Side-chain replacements in a nanobody designed against ribosomal protein uL4

The target is uL4, a protein of the large ribosomal subunit, from an Acidobacteriota bacterium. The site considered here combines helical surface, around target residues 29–40, 115–116 and 184–188, with loop residues 88–94 and Lys151. All structures and binding effects described below are computed, and however plausible, none has been measured.

Target sequence: MKIEMKNWTNKIVGEIDVPESVFAREVNEHLVWEVVRAYLASCRRGTHKTKERGEVAGTGAKPWKQKHTGRARAGHRRSPLWRSGGIVHGPRPRSYVMKVNKKARRAALRGVLSQRLAEGRILVLDTMELDGPKTKDFMKQLETLGIQGEKVLLVDGIENINLDLASRNRPELKMIDARSLNTYEVLNHRWIVATEGSVRSLVEVLS

Starting nanobody sequence: EVQLVESGGGLVQAGGSLRLSCVASGIDYNSFFMAWYRQPPGNERDWVATIFMRIIKYADSVKGRFTVSRDNAKNTLYLQMNSLEPEDTATYYCWDYLKEIWGQGTLVTVSS

The two are predicted to dock like this:
């Protein structure tokens, strides 16, 4: 199947051929539920550093690393009951030990990517290179694409320093590389904007 | 930045109904993974219901009486409470699993 490829000026500049086995799958909502629950449980149980760096690309909005509590881990308060109530962790209908194998994670990711594509919410760009790191200039680029102000997951390589710097100050934006893309992040964003190279990498990983 | 605000609580007689709302404020808030909790007077917060995409799960004590729904255009999560009992008296909170934030709560009092 084919996906249109655009440039920063919102013009069609080509197309990319992708397998239906990756981008035309039905969503298994129960599987997606299990994958997301396991991911969130792992973030809460033993990876407080993941919340500091992984959930907010700019790192500036990480509540549990806040300086005032003196704790770099889950000791930080998030609500009036976060320390005293078990409710802070929310319901877990299954045990804390959740195992989801790689095949299940990939199947869930194929499904949610396919859903975003079917909704018309995947935008493929030939490049996401920016002239500089200024957030104001980057927001103009998003406006030209018609997605300024929306929750956007930006998929490009780690070498795109300008994109990282330009996007990290905005809570609605997150930059991630193709190898780190996961079901949670796809669901947490309304739009996916990916380079041609990132899409090809996703096809390799998910085939 | 993002806040959750519950409303719709009040005093109602046993057998009555109420509809609670939880409005999320913030730019382009995505609320696909949320819950309702309640805190009876002098007790801990108890789980009521969770919504994940189109999947909704309920605590046994509220099944068949409570219904969760969501209006994505308004960033609003609803809890329709029917056949209310005095044991349903509590402050009701919404919870967002992704943002890890609580609302301020809305008090529901069910009189006999």
């Amino acid at each position: 199947m084919k996906i249109e490829m655009k440039n920063w000026t919102n013009k069609i500049v080509g197309e990319i051929d992708v397998p239906e086995s990756v981008f035309a799958r039905e969503v298994n909502e129960h599987l997606v539920w299990e994958v997301v629950r396991a991911y969130l449980a792992s973030c809460r149980r033993g990876t407080h550093k993941t919340k500091e760096r992984g959930e907010v690309a700019g790192t500036g909005a990480k509540p549990w690393k806040q300086k005032h509590t003196g704790r770099a881990r889950a000791g930080h308060r998030r609500s009036p009951l976060w320390r005293s109530g078990g409710i802070v962790h929310g319901p877990r209908p299954r045990s804390y030990v959740m195992k989801v194998n790689k095949k299940a994670r990939r199947a869930a990711l194929r499904g949610v990517l396919s859903q975003r594509l079917a909704e018309g919410r995947i935008l493929v760009l030939d490049t996401m290179e920016l002239d500089g790191p200024k957030t104001k200039d980057f927001m103009k680029q998003l406006e030209t694409l018609g997605i300024q102000g929306e929750k956007v997951l930006l998929v490009d390589g780690i070498e795109n320093i300008n994109l990282d710097l330009a996007s990290r100050n905005r809570p609605e934006l997150k930059m991630i590389d193709a190898r780190s893309l996961n079901t949670y992040e796809v669901l947490n964003h309304r739009w996916i904007v990916a380079t041609e190279g990132s899409v090809r990498s996703l096809v390799e990983v998910l085939s | 930045e993002v806040q959750l605000v519950e409303s719709g609580g009040g005093l109602v007689q046993a057998g009555g109904s109420l509809r609670l709302s939880c409005v999320a404020s913030g730019i382009d808030y995505n609320s696909f993974f949320m819950a309702w909790y309640r805190q009876p007077p002098g007790n801990e917060r108890d789980w009521v219901a969770t919504i994940f995409m189109r999947i909704i799960k309920y605590a046994d004590s509220v099944k068949g009486r409570f219904t969760v729904s969501r209006d994505n255009a308004k960033n609003t999560l609803y809890l329709q409470m029917n056949s209310l009992e005095p044991e349903d008296t509590a402050t009701y909170y919404c919870w967002d699993y992704l943002k890890e934030i609580w609302g301020q709560g809305t008090l529901v009092t069910v009189s006999s």

The binder is a 112-residue nanobody, numbered sequentially along its chain, as is the target. At the outset it has no reliably modelled position on uL4. Each round makes its replacements in the best design so far and is compared with that design.

Round 1. Arg54Met, in the binder's CDR2, comes out behind in the prediction and is dropped. It exchanges a positive charge for a flexible, nonpolar side chain. Neither version docks reliably, so no particular contact accounts for the difference.

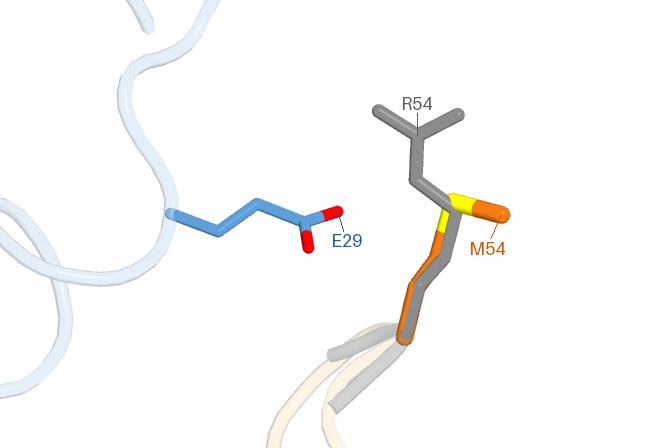
Arg54Met near target Glu29, with the old side chain in gray, the new one in orange and target residues in blue, as in all close-ups. Dashes in these pictures mark polar contacts in a single prediction; only those that persist from model to model count as bonds in the text.

Round 2. Leu98Ile, in CDR3, leaves predicted affinity essentially unchanged. Moving the branch point of this aliphatic side chain does not settle the binding mode, and the starting design stays.

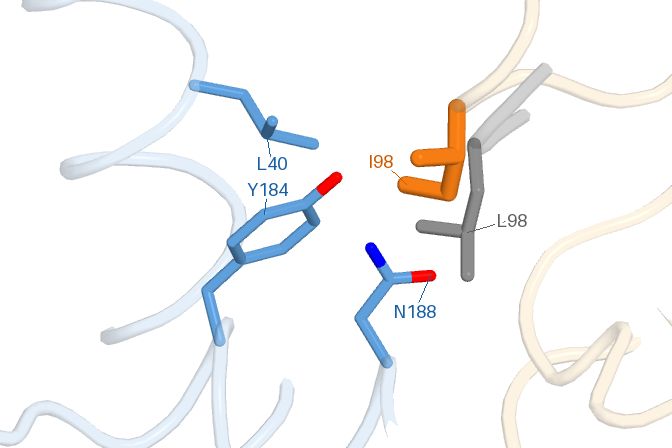
Leu98Ile with target Leu40, Tyr184 and Asn188.

Round 3. For Asn30Thr/Phe52Ile, in CDR1 and CDR2, the predicted effect is negative. The pair removes an amide and an aromatic ring, but the placement remains uncertain and the two effects cannot be separated. Neither is kept.

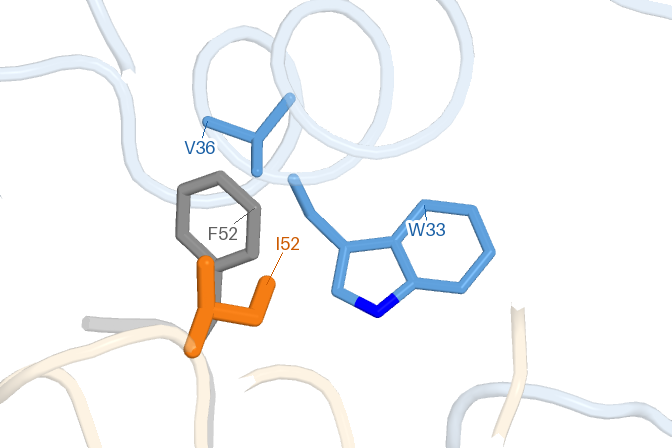
Phe52Ile with target Trp33 and Val36.

Round 4. Met53Ala scores below the starting design and is discarded. Cutting this CDR2 side chain to a methyl group may remove useful nonpolar surface, although there is no dependable model of the complex to show it.

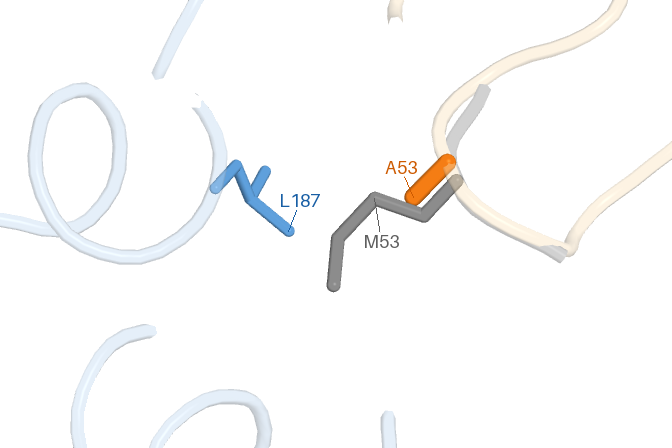
Met53Ala beside target Leu187.

Round 5. With Ser31Asn/Leu98Phe, predicted affinity increases greatly, and the variant becomes the best design so far. A defined binding mode now emerges. Binder Phe98 rests against target Tyr184, Leu187 and Asn188, while Asn31 in CDR1 grazes target Gln115, Arg116 and Leu187. A broad ring plausibly covers this helical patch better than either leucine or isoleucine, but the gain belongs to the pair.

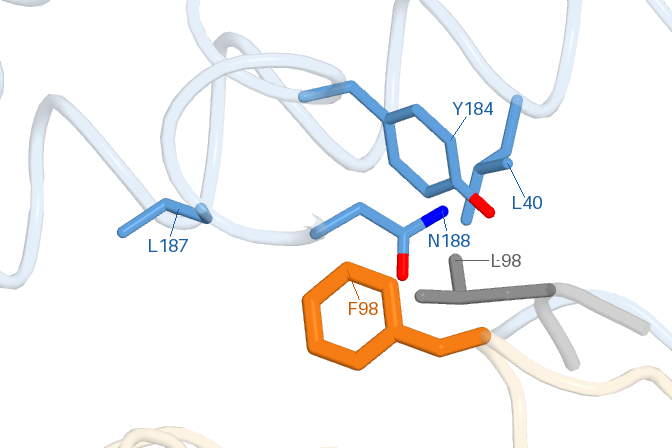
Leu98Phe with target Leu40, Tyr184, Leu187 and Asn188.

Round 6. Tyr97Glu/Phe98Leu comes out behind in the prediction and is not retained. The nanobody docks differently. Binder Tyr97 had lain against Arg92 and Pro93 in the target loop, whereas Glu97 only brushes target Leu40, Trp82 and Arg83. Leu98 keeps target Tyr184 but gives up Leu187 and Asn188. Losing either CDR3 ring could explain the decline.

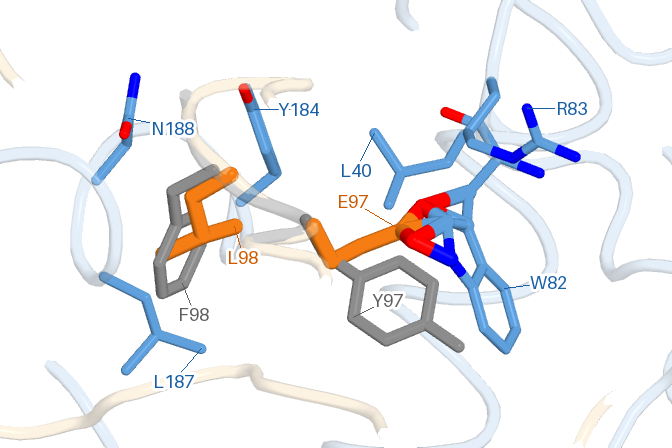
Tyr97Glu/Phe98Leu with target Leu40, Trp82, Arg83, Tyr184, Leu187 and Asn188.

Round 7. Arg54Tyr/Phe98Trp has a strongly negative predicted effect, so the round 5 design stands. No reliable binding mode survives. Binder Arg54 had lain along target Glu29 and formed a salt bridge with it, which neutral tyrosine cannot do. That loss would fit the result for methionine in round 1, but this round alone cannot exclude a poor fit of the larger Trp98 against target Tyr184, Leu187 and Asn188.

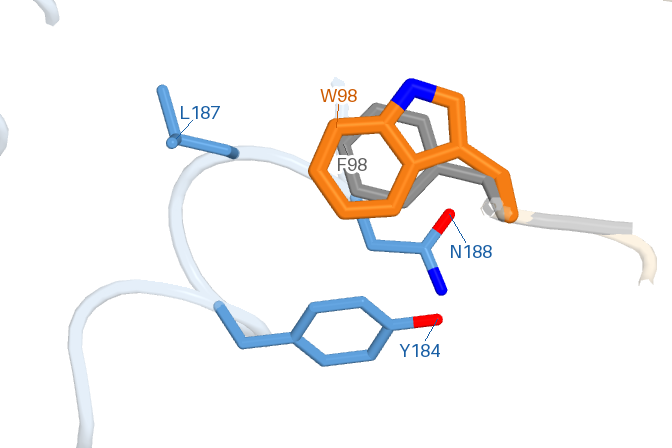
Phe98Trp with target Tyr184, Leu187 and Asn188.

Round 8. Lys57Glu/Phe98Trp comes out far ahead in the prediction, and both replacements are carried forward. Binder Lys57 in CDR2 had made only glancing contact with target Trp33. After a shift in docking, Glu57 presses against Trp33, hydrogen-bonds to it and forms a salt bridge with target Arg37. An acid suits a neighborhood offering an indole NH and a positive charge. Binder Trp98 covers the same residues as Phe98 did, so tryptophan can be accommodated, which points toward Arg54Tyr as the liability in round 7. The new contacts arise at position 57, though neither replacement is tested alone.

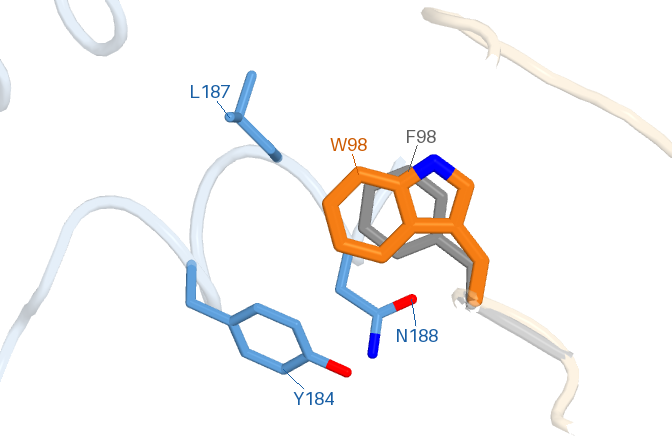
Phe98Trp against target Tyr184, Leu187 and Asn188.

Round 9. Predicted affinity decreases sharply with Phe33Ile/Tyr97Leu, and the round 8 design remains. Binder Phe33 in CDR1 had spanned target Trp33, Val36, Leu40 and Pro93, linking helix and loop, but isoleucine reaches only Trp33. Leu97 loses target Arg92 and Pro93 and just skims Leu40. As the nanobody shifts, its framework residues Tyr37 and Trp47 leave target Pro91 and Arg94, respectively, and its Met53 leaves target Leu187. Nonpolar character alone seems insufficient to replace these two rings.

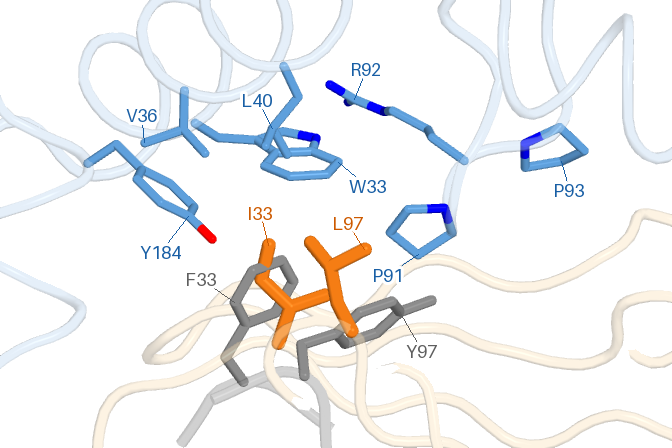
Phe33Ile/Tyr97Leu with target Trp33, Val36, Leu40, Pro91, Arg92, Pro93 and Tyr184.

Round 10. Phe32Ser, in CDR1, has a positive predicted effect and becomes part of the best design so far. Neither side chain makes a lasting contact with the target. The docking adjusts, however, and binder Glu100 in CDR3 gains a hydrogen bond to the backbone of target His89. The benefit appears indirect, perhaps because a smaller residue lets the binder's loops settle differently.

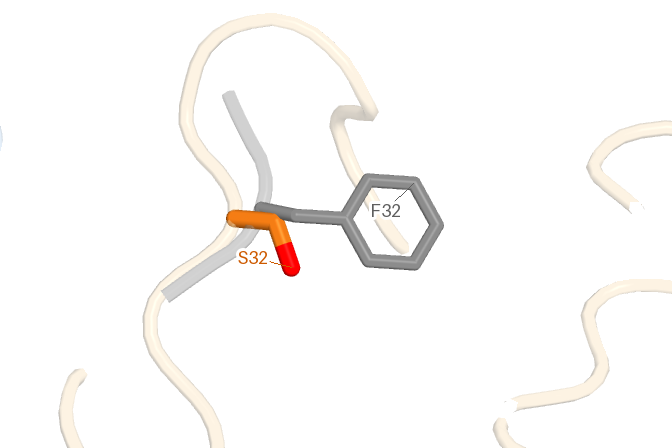
Phe32Ser, with no target residue close enough to be drawn.

Round 11. Glu57Arg/Trp98Leu scores far below the round 10 design and is set aside. The complex can no longer be modelled with confidence. Arginine puts a positive charge where binder Glu57 had engaged target Trp33 and Arg37, and probably repels the latter. Leucine also offers less surface to target Tyr184, Leu187 and Asn188. Both explanations agree with earlier rounds, but their shares are unknown.

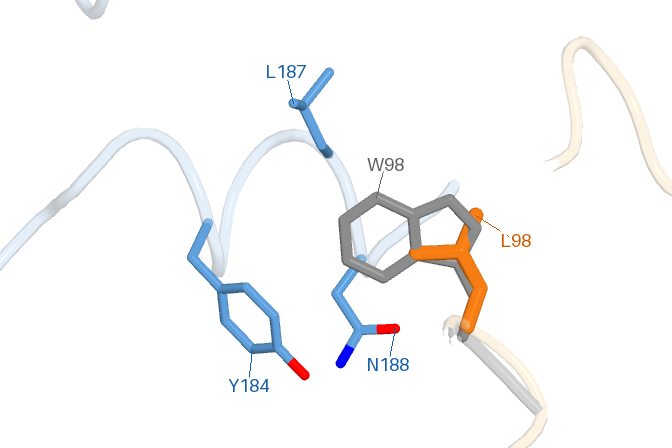
Trp98Leu with target Tyr184, Leu187 and Asn188.

Round 12. With Ile55Leu, in CDR2, predicted affinity decreases, and isoleucine stays. Both isomers contact target Glu29, His30 and Trp33, yet the nanobody moves. The backbone hydrogen bond between binder Arg54 and target Glu29 disappears, as do the hydrogen bond and packing between binder Glu100 and target His89. Side-chain shape here seems to influence how the rest of the interface lines up.

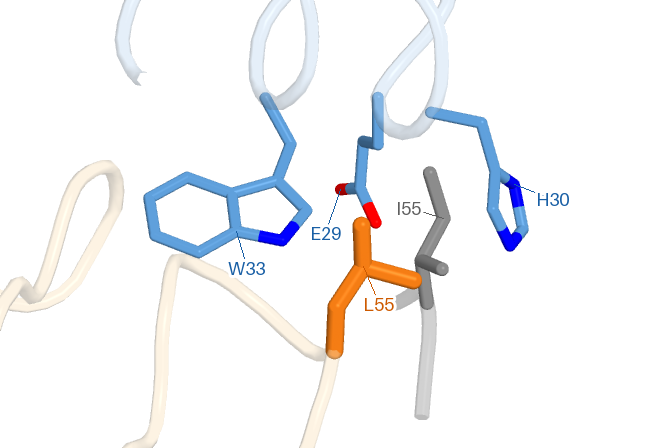
Ile55Leu with target Glu29, His30 and Trp33.

Round 13. Phe33Gly/Phe52Val falls far behind in the prediction and is not adopted. The variant has no dependable docking. Binder Phe52 had covered target Val32, Trp33, Val36 and Leu187, adjoining the surface covered by binder Phe33. Removing one side chain and shrinking the other probably empties the hydrophobic center of the interface, in line with rounds 3 and 9.

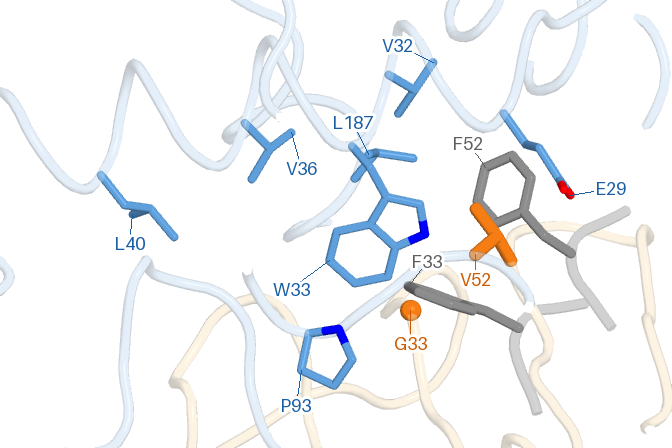
Phe33Gly/Phe52Val with target Glu29, Val32, Trp33, Val36, Leu40, Pro93 and Leu187.

Round 14. The predicted effect of Asn31Tyr/Ile55Leu is strongly negative, and neither is kept. In the round 10 design, binder Asn31 sits against target Leu187 and hydrogen-bonds to its backbone. Tyr31 instead bonds to target Gln115 and lies against Gln115, Arg116 and Leu187, while Leu55 retains the neighbors of Ile55. The docking shifts and binder Tyr97 gains target Pro91, but binder Met53 loses target Leu187, and the Arg54 and Glu100 hydrogen bonds vanish again. The drop exceeds that for Ile55Leu alone, suggesting that the bulky tyrosine adds a cost despite its new contacts.

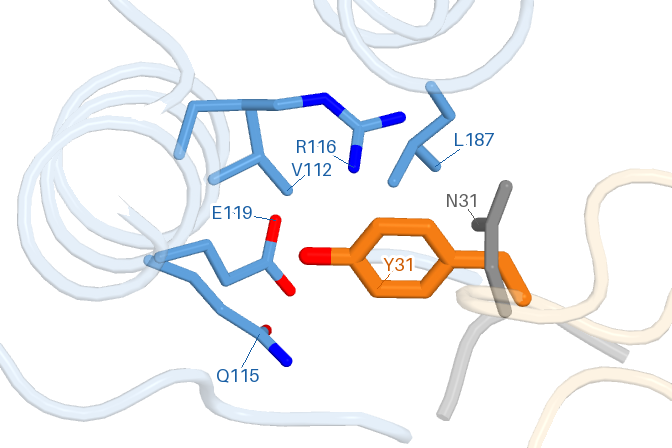
Asn31Tyr with target Val112, Gln115, Arg116, Glu119 and Leu187.

Round 15. Phe52Met/Ile55Val scores below the best design so far and is dropped. Binder Met52 holds target Trp33 and Val36 but loses Val32 and Leu187, while Val55 still meets target Glu29, His30 and Trp33. In the shifted complex, binder Met53 picks up target Val27 and Val32. However, binder Phe33 loses target Pro93, and binder Tyr97 loses both Arg92 and Pro93. The smaller side chains may draw the nanobody toward the helix at the loop's expense.

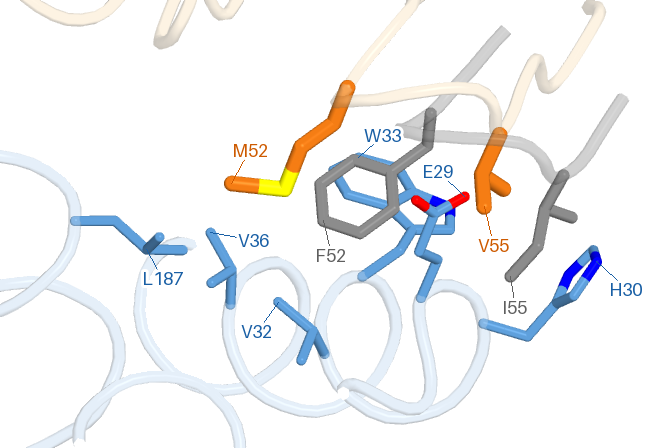
Phe52Met/Ile55Val with target Glu29, His30, Val32, Trp33, Val36 and Leu187.

The best design overall is that of round 10, which differs from the start by Ser31Asn/Phe32Ser/Lys57Glu/Leu98Trp. It comes out far ahead of the starting nanobody in the prediction, and its interface is modelled with confidence.

Final nanobody sequence: EVQLVESGGGLVQAGGSLRLSCVASGIDYNNSFMAWYRQPPGNERDWVATIFMRIIEYADSVKGRFTVSRDNAKNTLYLQMNSLEPEDTATYYCWDYWKEIWGQGTLVTVSS

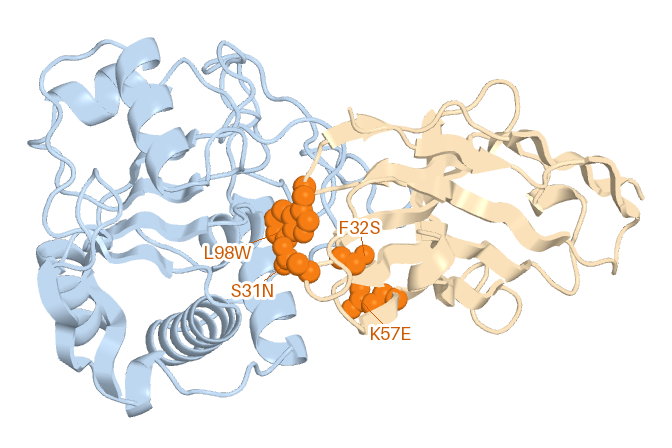
The whole final complex, with the target in pale blue, the binder in pale orange and side chains that differ from the start as orange spheres.

For this target, the predictions favor a binder that holds the helices and the loop together through aromatic side chains. Binder Phe33 and Phe52 cover the surface around target Trp33 and Val36, a large ring at 98 covers target Tyr184, Leu187 and Asn188, and Tyr97 lies on target Arg92 and Pro93. Binder Tyr37, Trp95 and Trp102 gather around target Pro91, though they are never varied. Around this core, the models favor complementary polar groups: binder Arg54 opposite target Glu29, Glu57 opposite target Trp33 and Arg37, and Asn31 and Glu100 bonding to the target backbone. They also prefer Met53, Ile55 and a small serine at 32 to the alternatives tried. The changes to avoid, judging mostly from paired replacements, are shrinking the interface rings, removing the charge at 54, placing a positive charge at 57 and adding bulk at 31.